Designing a minibinder for an acyl carrier protein

The target is an acyl carrier protein from Streptomycetaceae, a member of a family that carries growing chains during fatty acid and polyketide synthesis. The site is a mostly helical surface on which hydrophobic side chains lie among acidic ones.

Target sequence: MTEHPTTTAGLTPDVEDLLVRELRVKPEALAADATLEEAGLDSLSLVELSVMLSELLDSKVSEDEIHDARTVGGLAVLVENKRRGR

Starting binder, 93 residues: SSFRERVRAFREAFHRELGKLTVALLRESGDPDAPEVVELREAAREIDRFLKENPEADVEEIKELVKEKEEEAKFPRIKEKLRAFIEYLESLQ

Here is the predicted structure of the unmutated complex.
């Protein structure tokens, strides 16, 4: 399905860089089945992530949508869905 | 609405406003290690941790912590934002 390089969890390089560099998520914590909490994202970082993803994708990504994704893999699916809905 | 609903509304406004400011600061500097970004994130997380660990804290306890962070803050925008939250908390009393 994805023809472009993705990480283990299905994240594209730009989203992975955002998580690792700007939100200080450890790269080894980005397993697809890791919960966002296990990856090190707390309530505040989810708000920051909402803003950052909305900017990156030029599409509204709400805190509730991120919370409902539950896992890093779920987040990757959310991002892909937003890109297609453009 | 109940006291718990008002605290939840405060927490949501707090998270939203500080999260937006954090991203704005990140975009200005391009550096997550910029001192203003670090100070804001540290203050915000300490307050958030207190709220999570003390769900029955009263407004005075919350306000005392926010005042401490406001007094410690070195950057004017952070002090101003924390002061606004102190005023909001005072309005709940």
């Amino acid at each position: 399905m994805t023809e472009h390089p993705t990480t283990t969890a299905g994240l594209t390089p730009d989203v992975e860089d955002l998580l690792v560099r700007e939100l200080r998520v450890k790269p080894e914590a980005l397993a697809a089945d890791a919960t966002l909490e296990e990856a090190g994202l707390d309530s505040l970082s989810l708000v920051e992530l909402s803003v950052m993803l909305s900017e990156l994708l030029d599409s509204k990504v709400s805190e509730d949508e991120i919370h409902d994704a539950r896992t890093v893999g779920g987040l990757a699916v959310l991002v892909e869905n937003k890109r297609r809905g453009r | 609405s109940s006291f718990r609903e008002r605290v939840r509304a405060f927490r949501e406004a707090f998270h939203r406003e500080l999260g937006k400011l954090t991203v704005a600061l990140l975009r200005e500097s391009g550096d997550p290690d910029a001192p203003e970004v670090v100070e804001l994130r540290e203050a915000a997380r300490e307050i958030d941790r207190f709220l999570k660990e003390n769900p029955e804290a009263d407004v005075e306890e919350i306000k005392e912590l926010v005042k401490e962070k406001e007094e410690e803050a070195k950057f004017p925008r952070i002090k101003e934002k924390l002061r606004a939250f102190i005023e909001y908390l005072e309005s709940l009393q």

All structures and outcomes here are computed, and none rests on a binding measurement.

The target's Leu44, Val47, Val51 and Met52 form the hydrophobic part of the site, with Glu22, Asp42, Glu48, Glu55 and Glu63 supplying negative charge. The binder meets them with its first two helices and the connecting loop. Each round alters the current lead, which is initially the starting design.

Round 1 changes arginine 27 to tyrosine and lysine 52 to isoleucine. Against the target, this form is predicted to perform worse than the current lead. In the first helix, Arg27 makes salt bridges with the target's Glu22 and Glu55, whereas tyrosine packs against target Met52. In the second helix, Ile52 loses the lysine's hydrogen bond to target Ser43. Either loss could contribute.

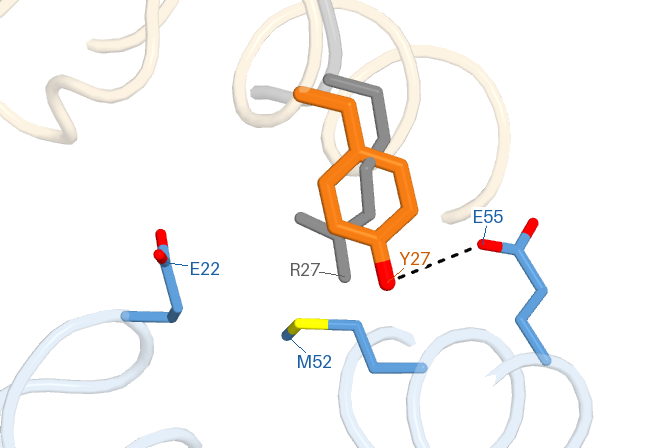
Arginine 27 to tyrosine near target Glu22, Met52 and Glu55, with the old side chain gray, the new one orange and target residues blue. Here and below, any dashes link polar atoms that lie close in one sampled model; the description keeps to bonds found in a majority of the models.

In round 2, arginine 11 to glutamate and arginine 41 to leucine leave a much weaker predicted binder, with no reliable placement on the target. Arg11 has no lasting contact, but Arg41, in the second helix, pairs with target Glu48 and hydrogen-bonds to the backbone of target Glu22. Leucine can do neither. Both changes also make the binder more negative, which probably suits this acidic site poorly.

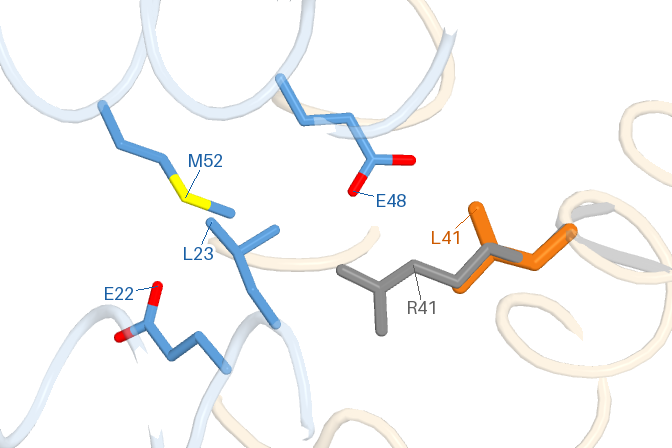
Arginine 41 to leucine, overlaid on the earlier pose, near target Glu22, Leu23, Glu48 and Met52.

Round 3 assesses glycine 19 to arginine with arginine 45 to tyrosine, and the binder is predicted to underperform the current lead badly. Its docking becomes uncertain. Gly19, in the first helix, grazes target Val47 and Glu48, so a long side chain may not fit. Tyrosine also cannot replace the salt bridge from the second helix's Arg45 to target Asp42.

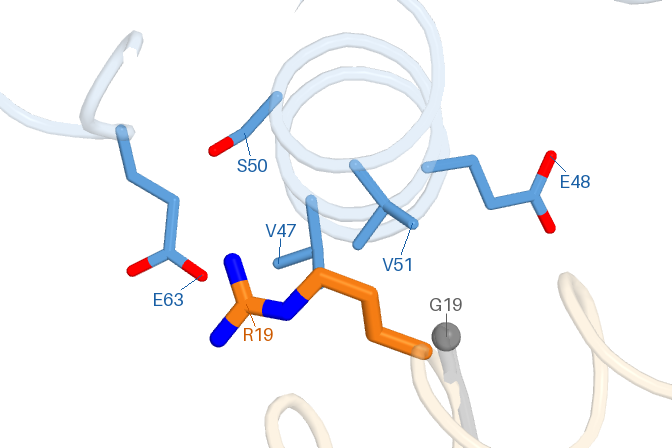
Glycine 19 to arginine, overlaid on the earlier pose, near target Val47, Glu48 and Val51.

Round 4 changes lysine 20 to tyrosine and arginine 27 to tryptophan, a form that performs worse than the current lead in the model. Either residue at position 20 only brushes target Val51. Trp27 lies against target Met52 and Glu55 but gives up the salt bridges, suggesting again that aromatic packing is a poor exchange for charge pairing here.

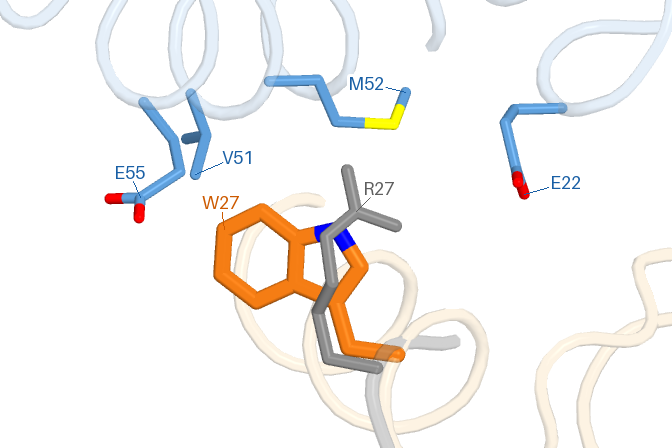
Arginine 27 to tryptophan near target Glu22, Met52 and Glu55.

In round 5, valine 23 to leucine and leucine 26 to serine leave the binder far weaker by prediction. No dependable complex emerges. Val23 nestles against target Glu48, Val51 and Met52, where the longer leucine may be crowded. Leu26 only skims target Met52, although serine could also destabilize the first helix.

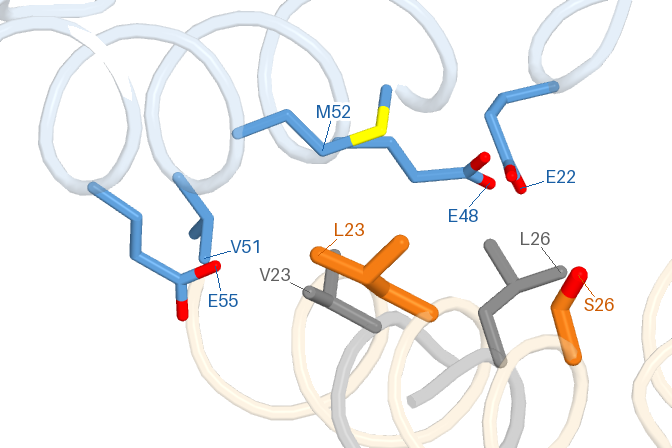
Valine 23 to leucine and leucine 26 to serine near target Glu48, Val51 and Met52.

Round 6 assesses leucine 26 to histidine with arginine 27 to lysine, and the modelled binder falls far short of the current lead. Its position on the target is unresolved. Lysine keeps the charge but lacks arginine's broad guanidinium group, which may be needed to span target Glu22 and Glu55. The polar histidine could equally be responsible.

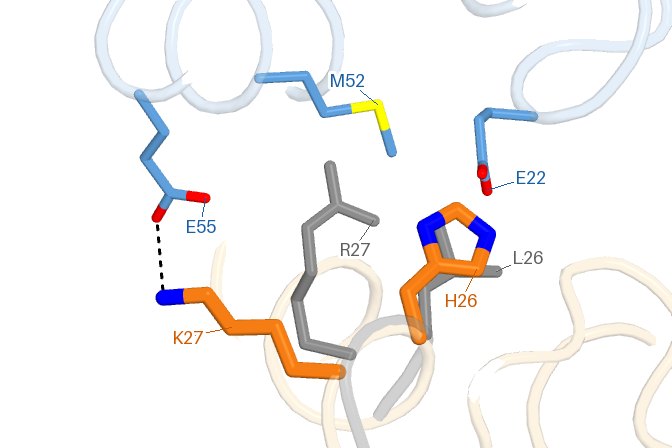
Leucine 26 to histidine and arginine 27 to lysine near target Glu22, Met52 and Glu55.

Round 7 changes glutamate 17 to methionine and threonine 22 to isoleucine. This form is predicted to perform better and becomes the current lead. In the first helix, Thr22 packs against target Glu48, while isoleucine reaches target Leu44 as well, and the binder's His15 gains contact with target Ser43. Added hydrophobic contact is a plausible cause. Position 17 makes no stable contact either way, but removing its negative charge may also help.

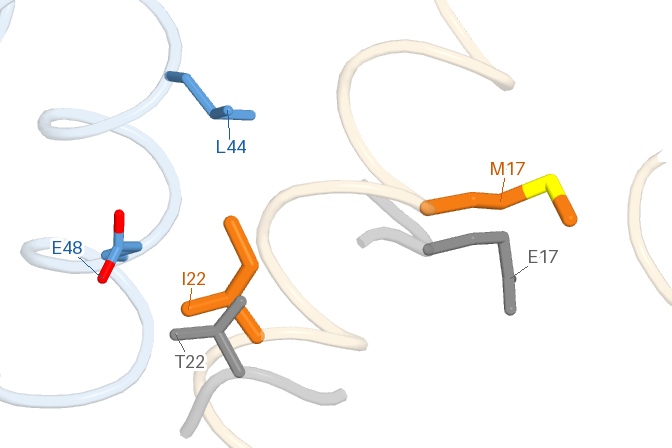
Threonine 22 to isoleucine and glutamate 17 to methionine, with target Leu44 and Glu48.

In round 8, valine 23 to leucine and arginine 45 to histidine leave a far weaker predicted binder. The model cannot place it with confidence. In the current lead, Arg45 pairs with target Asp42 and Glu48, a role the shorter, mostly neutral histidine is unlikely to fill. Leu23 again accompanies a loss of docking, though never as the only change.

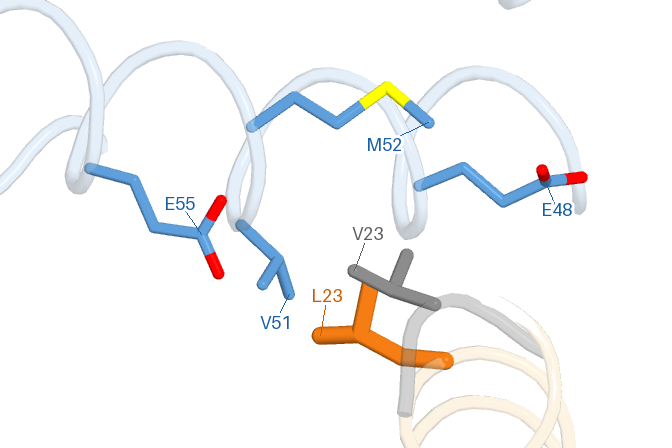
Valine 23 to leucine, overlaid on the earlier pose, near target Glu48, Val51 and Met52.

Round 9 assesses glycine 19 to valine with isoleucine 22 to lysine, and the binder is expected to underperform the current lead by a wide margin. No clear binding arrangement remains. Valine adds branched bulk close to target Leu44, Val47 and Glu48, while lysine brings a charge where isoleucine covers target Leu44. Either could disturb the fit.

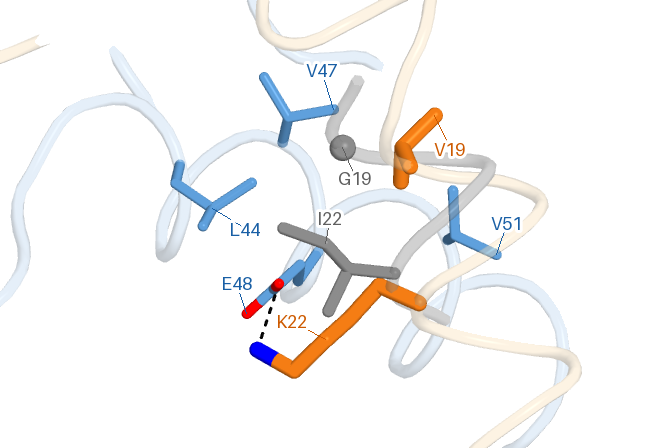
Glycine 19 to valine and isoleucine 22 to lysine near target Leu44, Val47 and Glu48.

Round 10 changes arginine 16 to histidine and arginine 27 to alanine, a form computed to perform far worse than the current lead. In the first helix, Arg16 makes a salt bridge with target Glu63. Histidine offers a hydrogen bond instead and touches target Val47, while Ala27 makes no sustained contact. Losing charge pairs at both ends of the site probably explains the large decline.

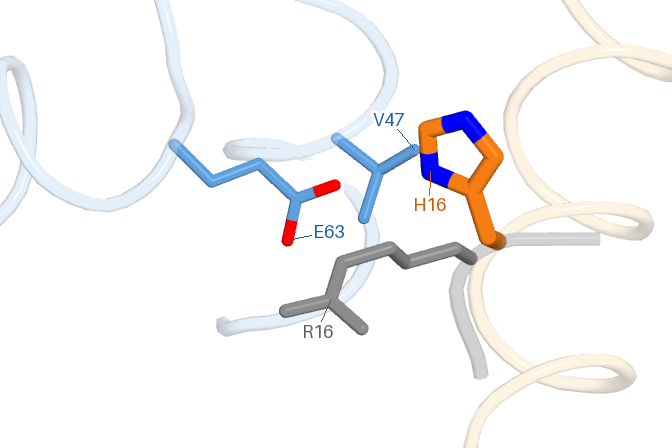
Arginine 16 to histidine near target Val47 and Glu63.

In round 11, proline 32 to glutamate alone leaves the binder much weaker by prediction, without a trustworthy docked structure. Pro32 sits in the loop and rests against target Glu22. Glutamate may repel that residue, and losing proline's rigid ring may loosen the loop.

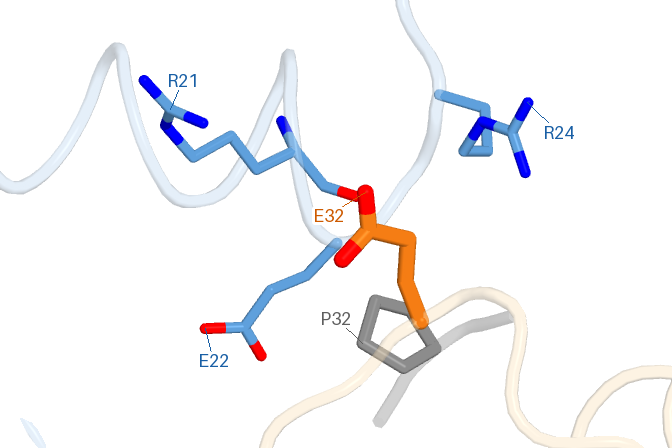
Proline 32 to glutamate near target Arg21, Glu22 and Arg24.

Round 12 assesses arginine 45 to lysine with aspartate 48 to histidine, and the binder underperforms the current lead in the model. Lys45 loses the salt bridges to target Asp42 and Glu48. His48, in the second helix, preserves the aspartate's hydrogen bond to target Ser43 and its packing on target Leu44. Other contacts shift, and the binder's Arg16 no longer pairs with target Glu63. Positive charge alone may be insufficient at position 45.

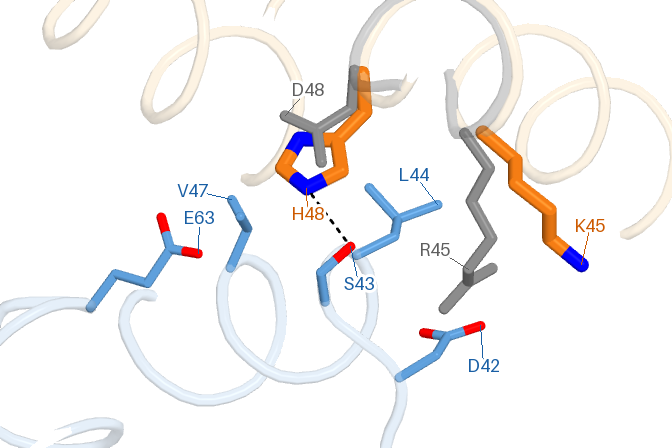
Arginine 45 to lysine and aspartate 48 to histidine, with the old binder overlaid on the new pose, near target Asp42, Ser43 and Leu44.

Round 13 changes histidine 15 to arginine. Against the target, this form is predicted to perform better, and it becomes the current lead. His15, in the first helix, packs against target Ser43, Leu44 and Val47 and hydrogen-bonds to the serine's backbone. Arginine still bonds to Ser43 and reaches target Glu63 for a salt bridge. The binder's Arg16 gives up that glutamate and bonds to target Ser50, while its Lys20 and Ala44 settle against target Val51 and Leu44, respectively. Arginine's length and charge seem to improve the fit well beyond its own position.

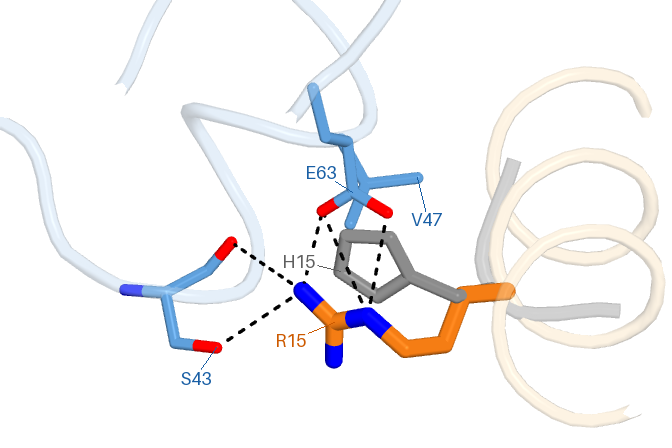
Histidine 15 to arginine, with the old binder overlaid on the new pose, near target Ser43, Val47 and Glu63.

In round 14, arginine 27 to aspartate and proline 32 to histidine leave a far weaker predicted binder. His32 packs against and hydrogen-bonds with target Arg21 and Glu22, which proline only grazes in the current lead. Asp27, however, loses the salt bridges and puts negative charge near target Glu22 and Glu55. That reversal probably outweighs any benefit in the loop.

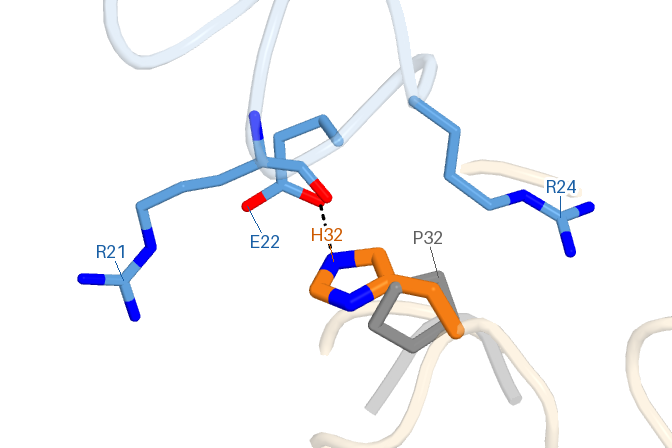
Proline 32 to histidine near target Arg21, Glu22 and Arg24.

Round 15 assesses arginine 8 to lysine with leucine 26 to arginine, and the binder is predicted to perform like the current lead, which is retained. Lys8 only just reaches target Asp64. Arg26 replaces leucine's light contacts with salt bridges to target Glu22 and Glu48, but the binder's Arg41 loses its backbone hydrogen bond and its Arg45 comes away from target Leu44. Those glutamates already have arginine partners, so gains and losses may cancel.

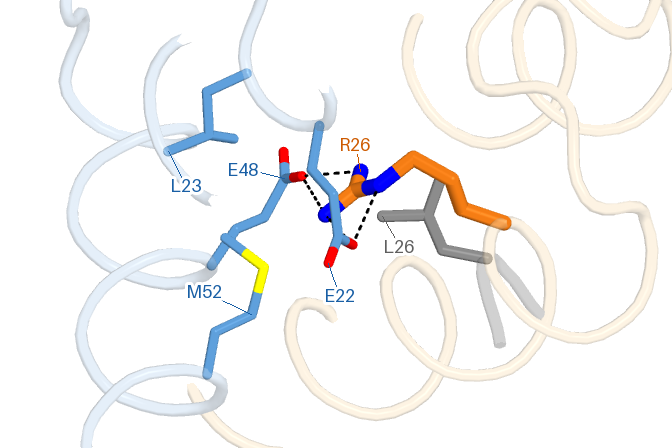
Leucine 26 to arginine near target Glu22, Glu48 and Met52.

Round 16 changes arginine 15 to tyrosine, and this form is expected to perform worse than the current lead. Tyrosine packs against target Val47 but loses the bonds to target Ser43 and Glu63, and the binder's Arg16 lets go of target Ser50. Together with the histidine comparison, this suggests that a long, charged side chain serves better here than a ring.

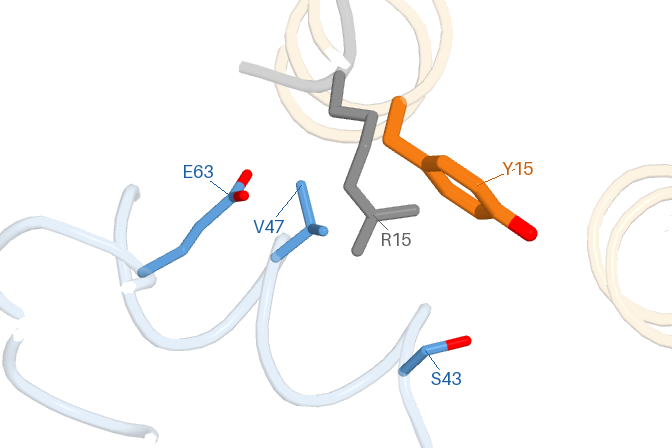
Arginine 15 to tyrosine near target Ser43, Val47 and Glu63.

In round 17, lysine 52 to leucine and phenylalanine 85 to leucine leave a stronger predicted binder, which becomes the current lead. Position 52 only brushes target Ser43 before and after, and position 85, in the fourth helix, has no lasting target contact. The binder's Asp48 gains a hydrogen bond to the backbone of target Leu44. The changed residues' own contacts do not explain the gain, and neither can be credited separately.

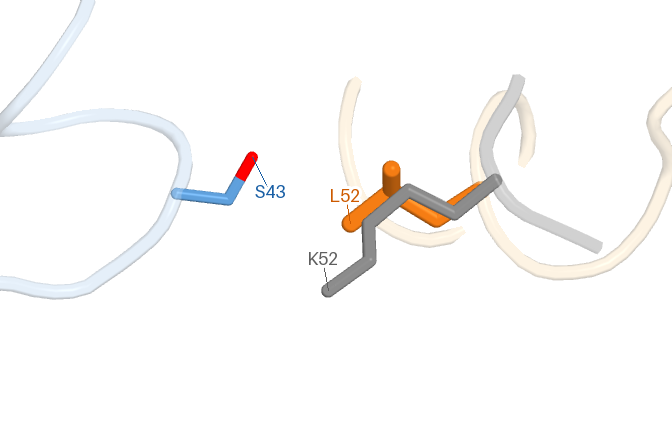
Lysine 52 to leucine near target Ser43.

Round 18 assesses glycine 19 to alanine with alanine 44 to leucine, and the modelled binder underperforms the current lead. Ala19 packs against target Val47 and Glu48, but the binder's new Leu44 makes less contact with target Leu44 than alanine does. The binder's Arg15 also loses contact with target Val47, and its Arg16 loses a hydrogen bond to target Ser54. Extra bulk at either position may prevent the helices from seating closely.

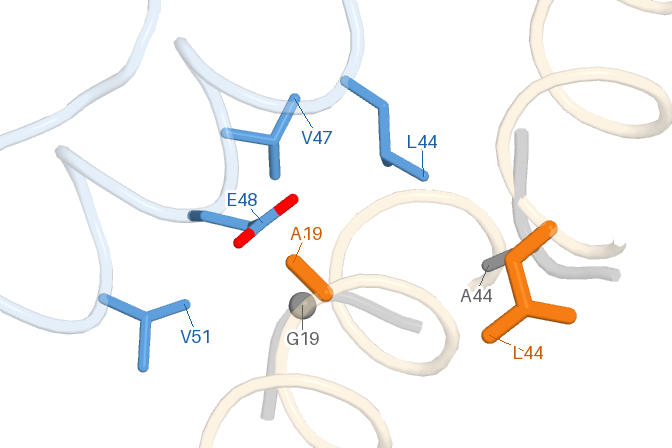
Glycine 19 to alanine and alanine 44 to leucine near target Leu44, Val47 and Glu48.

Round 19 changes arginine 45 to tyrosine alone, a form predicted to perform worse than the current lead. Tyrosine packs against target Leu44, Ser45 and Glu48 and hydrogen-bonds to the glutamate, but the salt bridge to target Asp42 disappears. The binder's Arg15, Arg16 and Ile22 also lose contacts, so local packing apparently fails to compensate. This variant still docks, hinting that Arg19 caused the loss of docking in round 3, although the backgrounds differ.

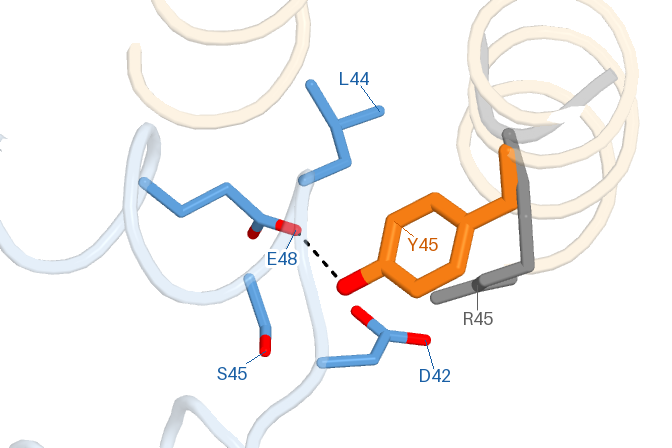
Arginine 45 to tyrosine near target Asp42, Leu44, Ser45 and Glu48.

The best design is the lead from round 17. It carries histidine 15 to arginine, glutamate 17 to methionine, threonine 22 to isoleucine, lysine 52 to leucine and phenylalanine 85 to leucine. It is predicted to bind far better than the starting design, with a confidently modelled interface.

Final sequence: SSFRERVRAFREAFRRMLGKLIVALLRESGDPDAPEVVELREAAREIDRFLLENPEADVEEIKELVKEKEEEAKFPRIKEKLRALIEYLESLQ

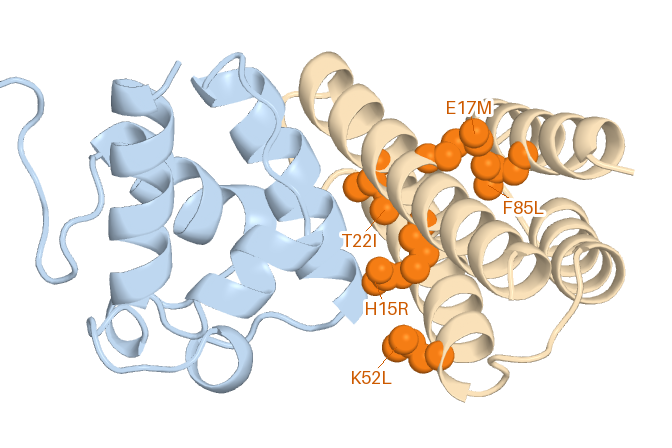
The final complex, with the target pale blue, the binder pale orange and side chains that differ from the start as orange spheres.

The predictions favor a binder with a closely fitted hydrophobic center bordered by arginines. At the center, the binder's Ile22 covers target Leu44 and Glu48, and its Val23 meets target Glu48, Val51 and Met52. Small residues appear best at binder positions 19 and 44, though the evidence for all four positions comes from paired changes.

Around that center, the favored arrangement has Arg15 reaching target Ser43 and Glu63, Arg16 bonding to target Ser50 and Ser54, Arg27 spanning target Glu22 and Glu55, Arg41 pairing with target Glu48, and Arg45 with target Asp42. The binder's Asp48 bonds to target Ser43 and Leu44, while in its loop Pro32 rests on target Glu22 and Asp33 pairs with target Arg24. The predictions discourage replacing these arginines with rings or even lysine, placing acids near target Glu22, and enlarging the binder's Gly19 or Val23. Added contacts seem to help only when the existing charge pairs stay satisfied and the close fit survives.